Nanobody design against a bacterial acyl carrier protein

Target, a bacterial acyl carrier protein: MPSNAVREKIRAFLVRQFPRARVRGLTDTDALLESGVLDSLGVLELVAYLEKGFEISIADEQLVLENFQTIERIAAFVEGQLQDRSRPTSDRHDRTRFQP

Starting nanobody, numbered sequentially along the chain: QVQLVESGGGLVQAGGSLRLSCVVSGSISRLKRQGWYRQAPGKQRELVAAIEIFGLLEYVDSVKGRFTISKDNAKKTVYLQMNSLKPEDTADYFCNLVRYREGIENVWGQGTQVTVSS

Backbone model:
């Protein structure tokens, strides 16, 4: 499974959607929130993009800084979700919503 | 759809305490912010306290050290503990929830009056 493809899609989205990502070179390890590339709304826009683009479901418990700090961490998170999607399970309860 | 129901307002003497509660009905997903705003007569509505994504807490300077925002996700409830109340804290207090679906959704409660007498 090509991890470069996931990272490149995420980078392209960030550069397209967020002006501060366009002004400076964005590496896979740059801290997105601390640098001001993302704010709280930007994180939610990114989550919507990831869910739709990769056909995954992101649970409320998974919206933690550790998963969204950098492109590298976001990509690793998405790759983990793609592996879980291929299992014969019912972990996908809701495509677009956190469960209460 | 999401609805917010506030409780806990009332009349209290200066130096006293109140705890406001805001129960959220309906689904809570993709939350950008949950919090409390207040509006005194003749003033603009102002942020009092909020919980942002990743649990970041915000307070207006005038309430720092006196007010504490918290939430209980199992009860879908957001609290505002207000200690050392001052007459300046007199206002209508509004629960607020901001989420992102196909755009920003901004949901408000009906407000609960807090009156602090000297």
């Amino acid at each position: 499974m090509p991890s470069n493809a996931v990272r490149e899609k995420i980078r392209a989205f960030l550069v397209r959607q967020f002006p501060r990502a366009r002004v400076r070179g964005l590496t896979d390890t740059d801290a997105l929130l601390e640098s001001g590339v993302l704010d709280s709304l930007g994180v939610l826009e990114l989550v919507a993009y990831l869910e739709k683009g990769f056909e995954i479901s992101i649970a409320d418990e998974q919206l933690v800084l550790e998963n969204f700090q950098t492109i590298e961490r976001i990509a690793a998170f998405v790759e983990g979700q793609l592996q879980d999607r291929s299992r014969p399970t019912s972990d996908r309860h809701d495509r677009t919503r956190f469960q209460p | 759809q999401v609805q917010l129901v506030e409780s806990g307002g009332g009349l209290v003497q200066a130096g006293g305490s109140l705890r406001l509660s805001c129960v959220v009905s309906g689904s809570i997903s993709r939350l950008k912010r949950q919090g409390w705003y207040r509006q005194a007569p003749g003033k603009q509505r102002e942020l009092v306290a909020a919980i942002e994504i990743f649990g970041l807490l915000e307070y207006v300077d005038s309430v720092k050290g006196r007010f504490t925002i918290s939430k209980d996700n199992a009860k879908k409830t957001v609290y505002l503990q207000m200690n050392s109340l001052k007459p300046e804290d007199t206002a209508d207090y509004f629960c607020n929830l901001v989420r992102y679906r196909e755009g920003i959704e901004n949901v408000w409660g009906q407000g609960t009056q807090v009156t602090v007498s000297s």

The structures and binding changes described here are all computed predictions, not measurements.

The first design, F54W, is predicted to be neutral. The binder's F54, in CDR2, lies against a hydrophobic patch of target residues L33, V43, L63, V64, L65 and F68. Tryptophan keeps L33, V43 and L65 and hydrogen bonds to the backbone of L63, but the binder's R30 and I53 lose some nonpolar contact. Gains and losses may cancel. The starting sequence remains the running best.

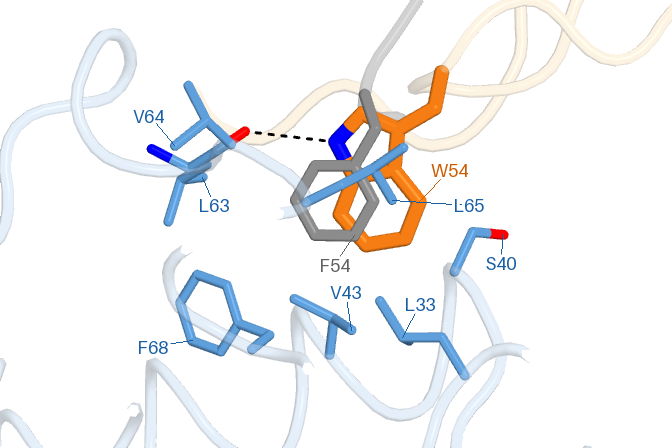
F54W beside target L33, V43, L63, V64, L65 and F68, with the old side chain gray, the new one orange and the target blue. Dashes in these pictures mark polar contacts in a single prediction; a bond that most other predictions lack is treated as absent in the text.

R30G+K32A+I104V comes out behind in the prediction. In the running best, CDR1's R30 lies along target L44 and V47, forms a salt bridge with E51 and hydrogen bonds to the backbone of I58. The binder's K32 touches target L44, and I104 in CDR3 touches target L41. Shortening all three plausibly removes too much, but the variant cannot be placed reliably, so their shares are unknown.

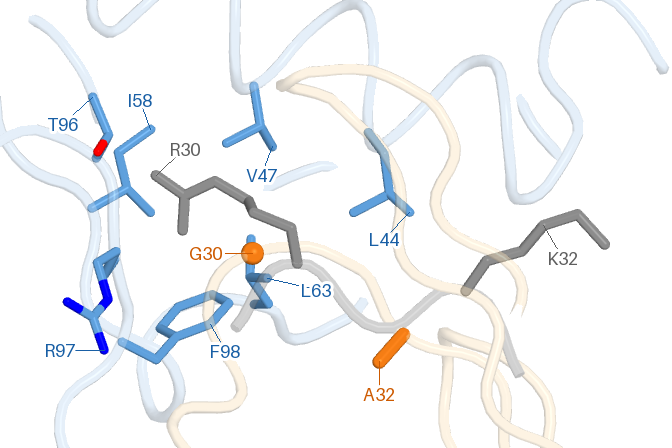
R30G and K32A laid onto the earlier pose, near target L44, V47, I58 and L63.

S27I+L31F+Y100F is a poorer predicted binder. In CDR1, S27 and L31 only graze target R97 and L44 respectively, whereas Y100 in CDR3 rests on the target's helical L41, L44 and E45. The swaps enlarge two marginal side chains and remove the tyrosine's hydroxyl. With the variant's position uncertain, contacts cannot say which matters.

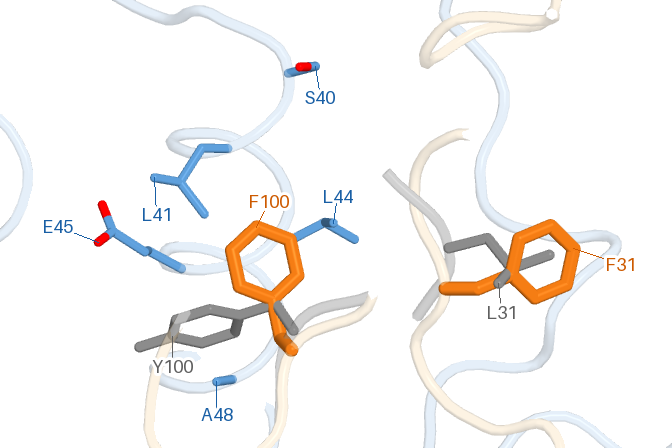
Y100F and L31F laid onto the earlier pose, near target L41, L44, E45 and A48.

I28T+F54Y+Y100F gives a large predicted loss. The binder's I28 in CDR1 has no consistent contact to lose, while both aromatics sit in the interface. Tyrosine at 54 would bring a hydroxyl to the hydrophobic patch, which is costly without a hydrogen bond partner. That is only a possibility, since three residues change and no dependable pose emerges.

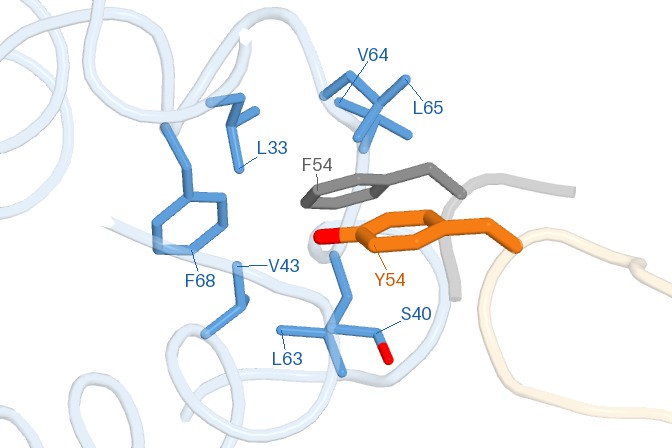
F54Y with target L33, V43, L63, V64, L65 and F68.

E52D+R101K comes out ahead in the prediction. In CDR2, E52 only skims target S40, whereas the shorter aspartate settles against it. In CDR3, R101's faint contact with target R97 disappears with lysine. The pose shifts: the binder's R33 and E58 hydrogen bond to S40, and R33 meets target L41, while R30 and K32 slip off target L44. A closer fit around S40 may explain the gain, though neither swap is isolated. Both are carried forward in the new running best.

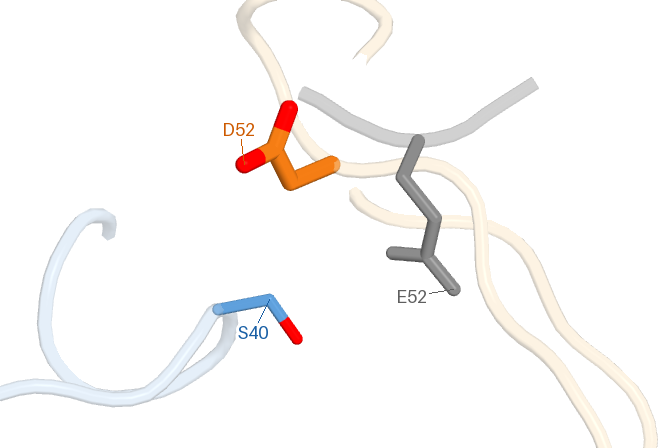
E52D next to target S40.

L31F+E58Y is predicted to be deleterious. In the running best, the binder's L31 touches target V47 and L63, and its E58 hydrogen bonds to target S40. Neither aromatic replacement keeps a regular contact. The binder's R30 also loses its links to target E51 and I58, a cost that K32's new contact with target L44 and salt bridge to D60 apparently do not repay.

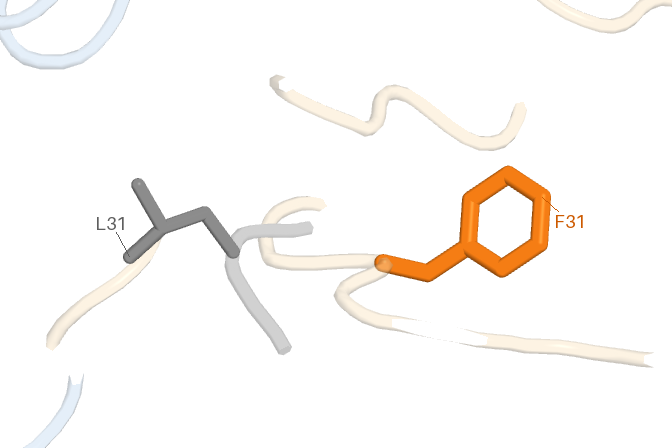
L31F, with the old binder laid onto the new pose and no target residue close enough to draw.

K32A alone brings a predicted gain. The CDR1 lysine only brushes target L44, whereas alanine fits against target S40 and L41 in a shifted pose. The binder's D52 now hydrogen bonds to S40, I53 reaches S40 too and R30 returns to L44, although R33 lets go of S40 and L41. A small side chain probably lets the loop approach the helix more closely. This design becomes the running best.

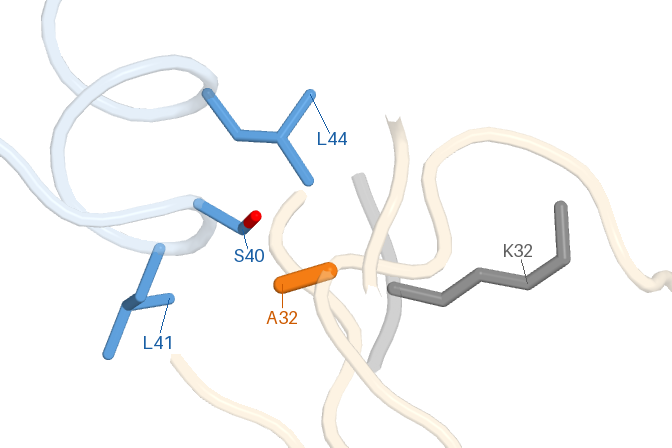
K32A near target S40, L41 and L44, with the old binder laid onto the new pose.

R30G+I104T falls far behind in the prediction. The binder's R30 now bridges both E51 and D60 on the target, besides contacting L44 and the I58 backbone; glycine retains only a trace of contact with D60. Threonine at 104 leaves target L41 and merely grazes A48. The pose moves, and the binder's A32 and D52 lose their hold on target S40. Losing the salt bridges is a likely cause, though the swaps come together.

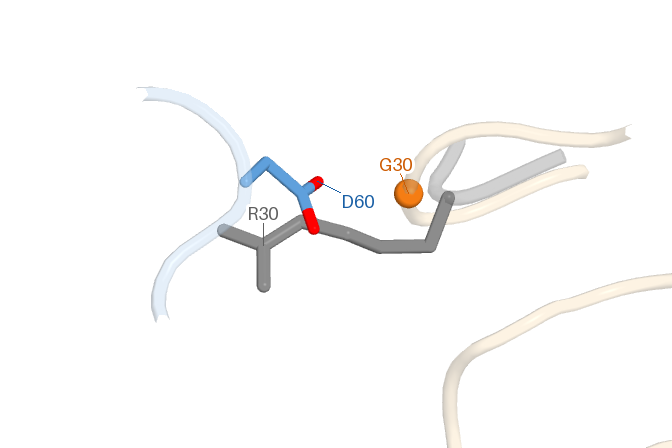
R30G near target D60, with the old binder laid onto the new pose.

A32Q is a predicted loss. Glutamine gives up alanine's fit against target S40 and L41 and, like the earlier lysine, hardly reaches L44. As the pose shifts, the binder's R33 returns to S40, but D52 and I53 leave it. Two long polar residues now trail alanine here, suggesting that the close approach leaves them little room.

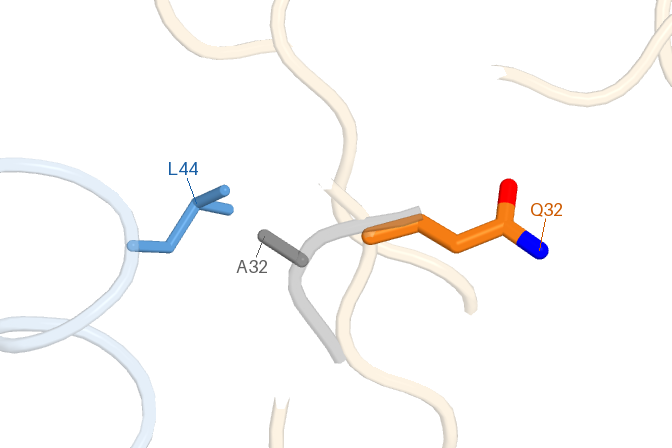
A32Q near target L44, with the old binder laid onto the new pose.

F54M also comes out behind in the prediction. Methionine keeps target L33, V43 and V64 but misses L63, L65 and F68, and the binder's I53 loses target L44. Hydrophobicity alone seems insufficient: a slender, flexible chain covers less of this broad patch than a ring does.

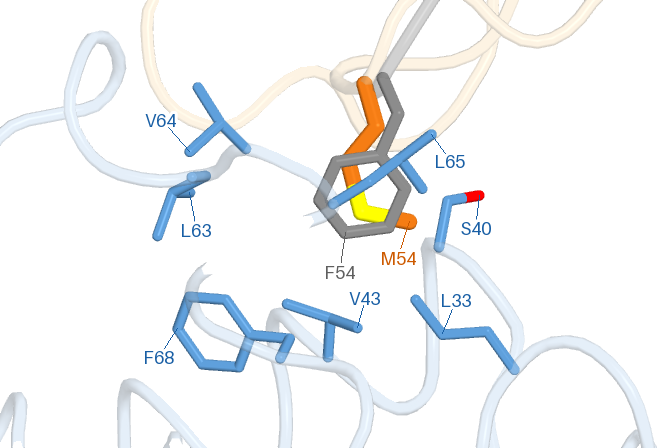
F54M with target L33, V43, L63, V64, L65 and F68.

L31F by itself is a much poorer predicted binder. In the running best, this CDR1 leucine scarcely meets target L44, while phenylalanine presses against target D60 and L63. However, the binder's A32 and D52 lose their S40 contacts, and Y100 loses target L41. The bulkier ring seems to disturb the fit along the helix, so added contact at one position need not help the whole.

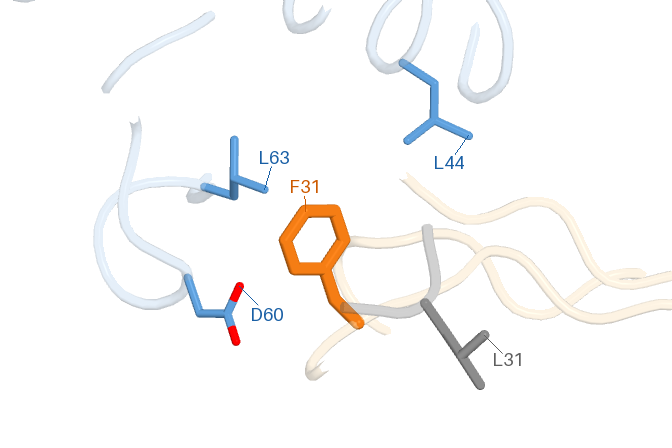
L31F near target L44, D60 and L63, with the old binder laid onto the new pose.

A32L+I53V+V98G is predicted to be deleterious. Leucine at 32 keeps target S40 and L41 and adds L44. Valine at 53 in CDR2 keeps S40 and L63 but falls short of L44, and glycine at 98 in CDR3 gives up valine's contact with L41. The binder's R30 also loses L44, and F54 loses target F68. The thinner nonpolar coverage may outweigh what leucine adds, but no single swap can be blamed.

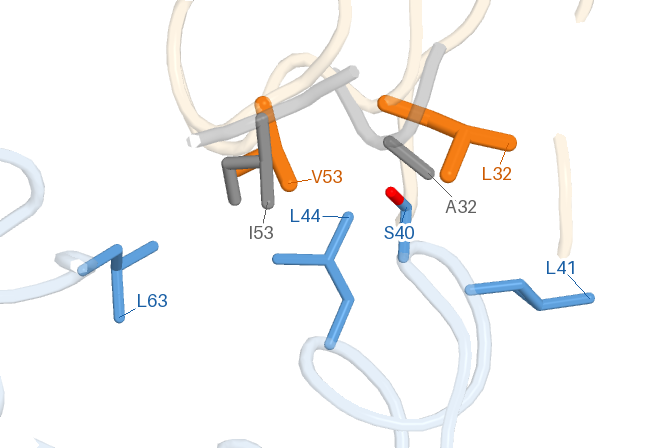
A32L and I53V with target S40, L41, L44 and L63.

R30I produces a large predicted loss. Isoleucine is nonpolar, like arginine's stem against target L44, but it cannot form the salt bridges to E51 and D60 or a side-chain hydrogen bond to the I58 backbone. The variant has no reliable placement. This single swap suggests that the charged tip is central to the interface.

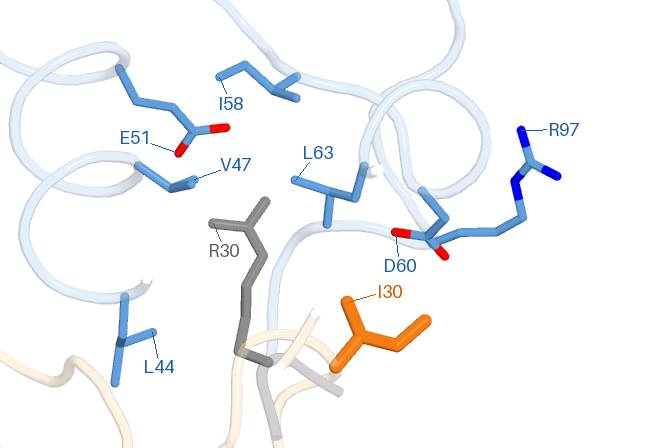
R30I with target L44, V47, E51, I58, D60 and L63.

S29T+F54N comes out behind in the prediction. In CDR1, serine's hydrogen bond to target D60 becomes a simple contact with threonine. Small, polar asparagine at 54 abandons the hydrophobic patch apart from a glancing touch on target L65. The pose shifts, moving the binder's R30 from target L44, E51 and I58 toward D60 and E61. The vacated patch is the likelier cause, although neither swap is tested alone.

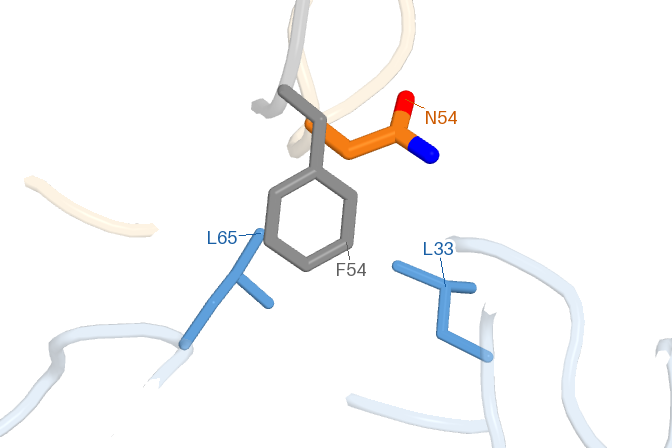
F54N near target L33 and L65, with the old binder laid onto the new pose.

R30E+A32E+F54Y is predicted to be strongly deleterious. It puts a negative charge where arginine paired with target E51 and D60, another where alanine sat against S40 and L41, and a hydroxyl at the hydrophobic patch. Repulsion, crowding and polar burial could each contribute, but the pose is too uncertain to separate them.

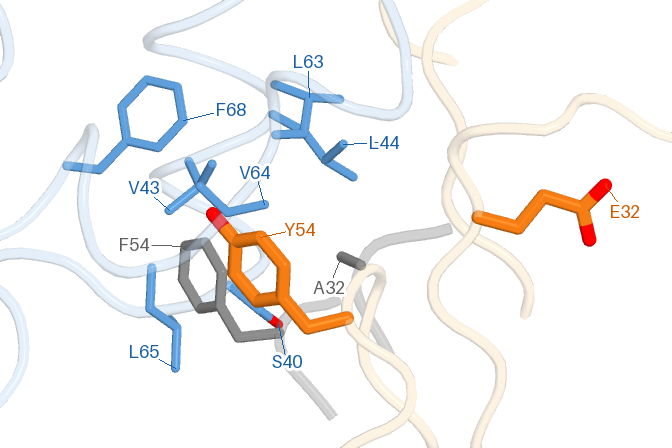
F54Y and A32E with target S40, V43, L44, L63, V64, L65 and F68.

S29V+R30K+I53T is a poorer predicted binder. Lysine at 30 preserves both salt bridges and the hydrogen bond to target I58, and adds contact with V47. Valine at 29 cannot keep serine's hydrogen bond to target D60, and threonine at 53 loses target S40 and L44, holding only L63. The binder's D52 also loses its bond to S40. The contacts point more toward positions 29 and 53 than toward lysine, without proving it.

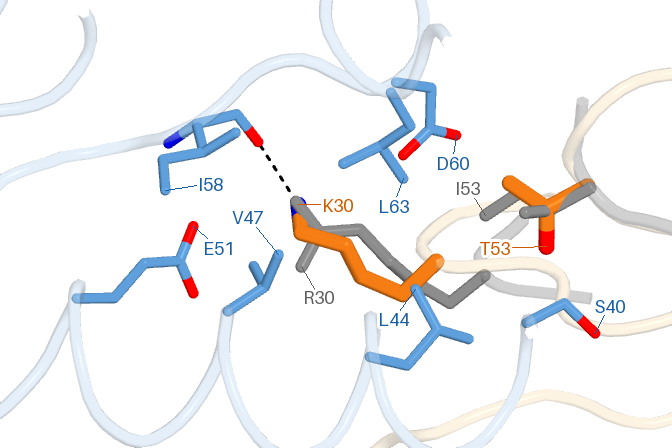
R30K and I53T with target S40, L44, V47, E51, I58, D60 and L63.

S29T+I53L+L56I is predicted to be beneficial. Leucine at 53 keeps target S40, L44 and L63, adds V43 and makes a backbone hydrogen bond to S40. Threonine at 29 rests against target D60 in place of serine's hydrogen bond, while the binder's R30 gains a backbone hydrogen bond to D60. Isoleucine at 56 in CDR2 loosens leucine's contact with target L65, and the binder's V98 leaves target L41. The fuller fit at 53 is a plausible explanation, but credit belongs to the set. All three enter the running best.

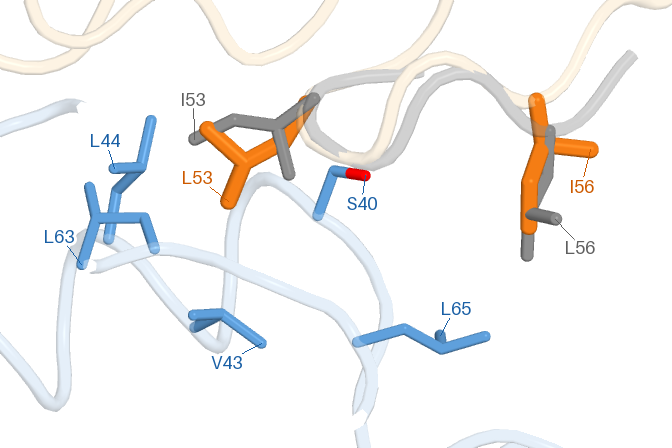
I53L and L56I with target S40, V43, L44, L63 and L65.

I104T+N106E is neutral in the prediction. In CDR3, threonine touches target L41 as isoleucine does, and neither residue at 106 engages the target consistently. This tolerance suggests that R30G drove the loss when it was paired with I104T, though the background differs. The running best stays unchanged.

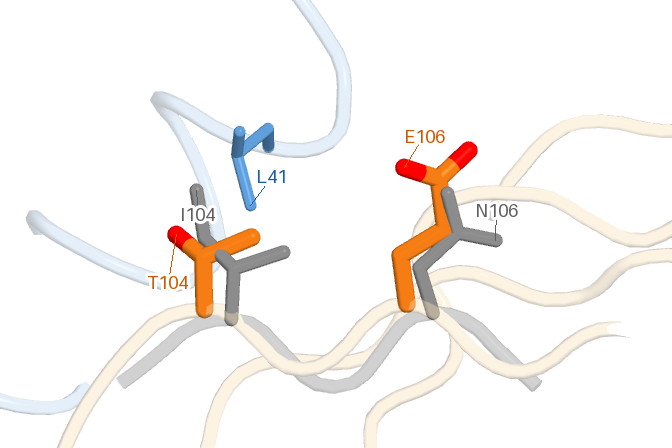
I104T and N106E with target L41.

The best design overall carries S29T+K32A+E52D+I53L+L56I+R101K. It is a far better predicted binder than the start, with a confidently modelled interface.

Final sequence: QVQLVESGGGLVQAGGSLRLSCVVSGSITRLARQGWYRQAPGKQRELVAAIDLFGILEYVDSVKGRFTISKDNAKKTVYLQMNSLKPEDTADYFCNLVRYKEGIENVWGQGTQVTVSS

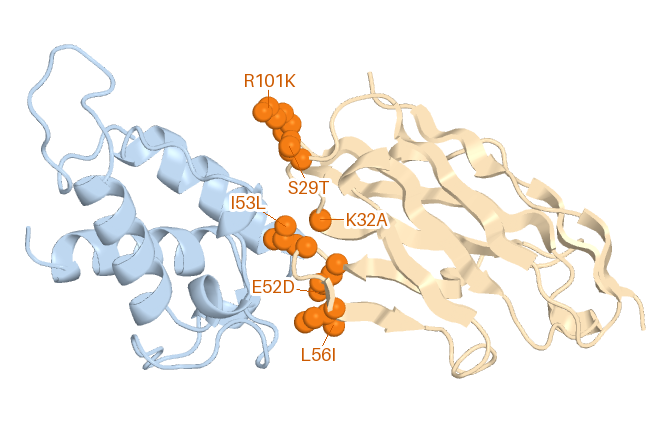
The final complex, with the target pale blue, the binder pale orange and side chains that differ from the start as orange spheres.

For this target, the predictions favor a long, positively charged side chain at binder position 30, reaching target E51, D60 and the I58 backbone. Arginine serves, and lysine makes similar contacts but is untested alone. They favor a large nonpolar ring at 54 over target L33, V43, L63, V64, L65 and F68, with tryptophan matching phenylalanine in the starting background. Along the target's helix, they favor small alanine at 32 against S40 and L41 and, on the evidence of combined swaps, aspartate at 52 by S40 and leucine at 53 across S40, V43, L44 and L63. The binder's Y100 covers target L41, L44, E45 and A48, while position 104 tolerates isoleucine or threonine against L41.

The predictions argue against removing the positive charge at binder position 30, a bulky ring at 31, long polar side chains at 32 and methionine at 54. Shorter residues at 53, tyrosine or asparagine at 54 and phenylalanine at 100 appear only in losing combinations, so they warrant caution on weaker evidence.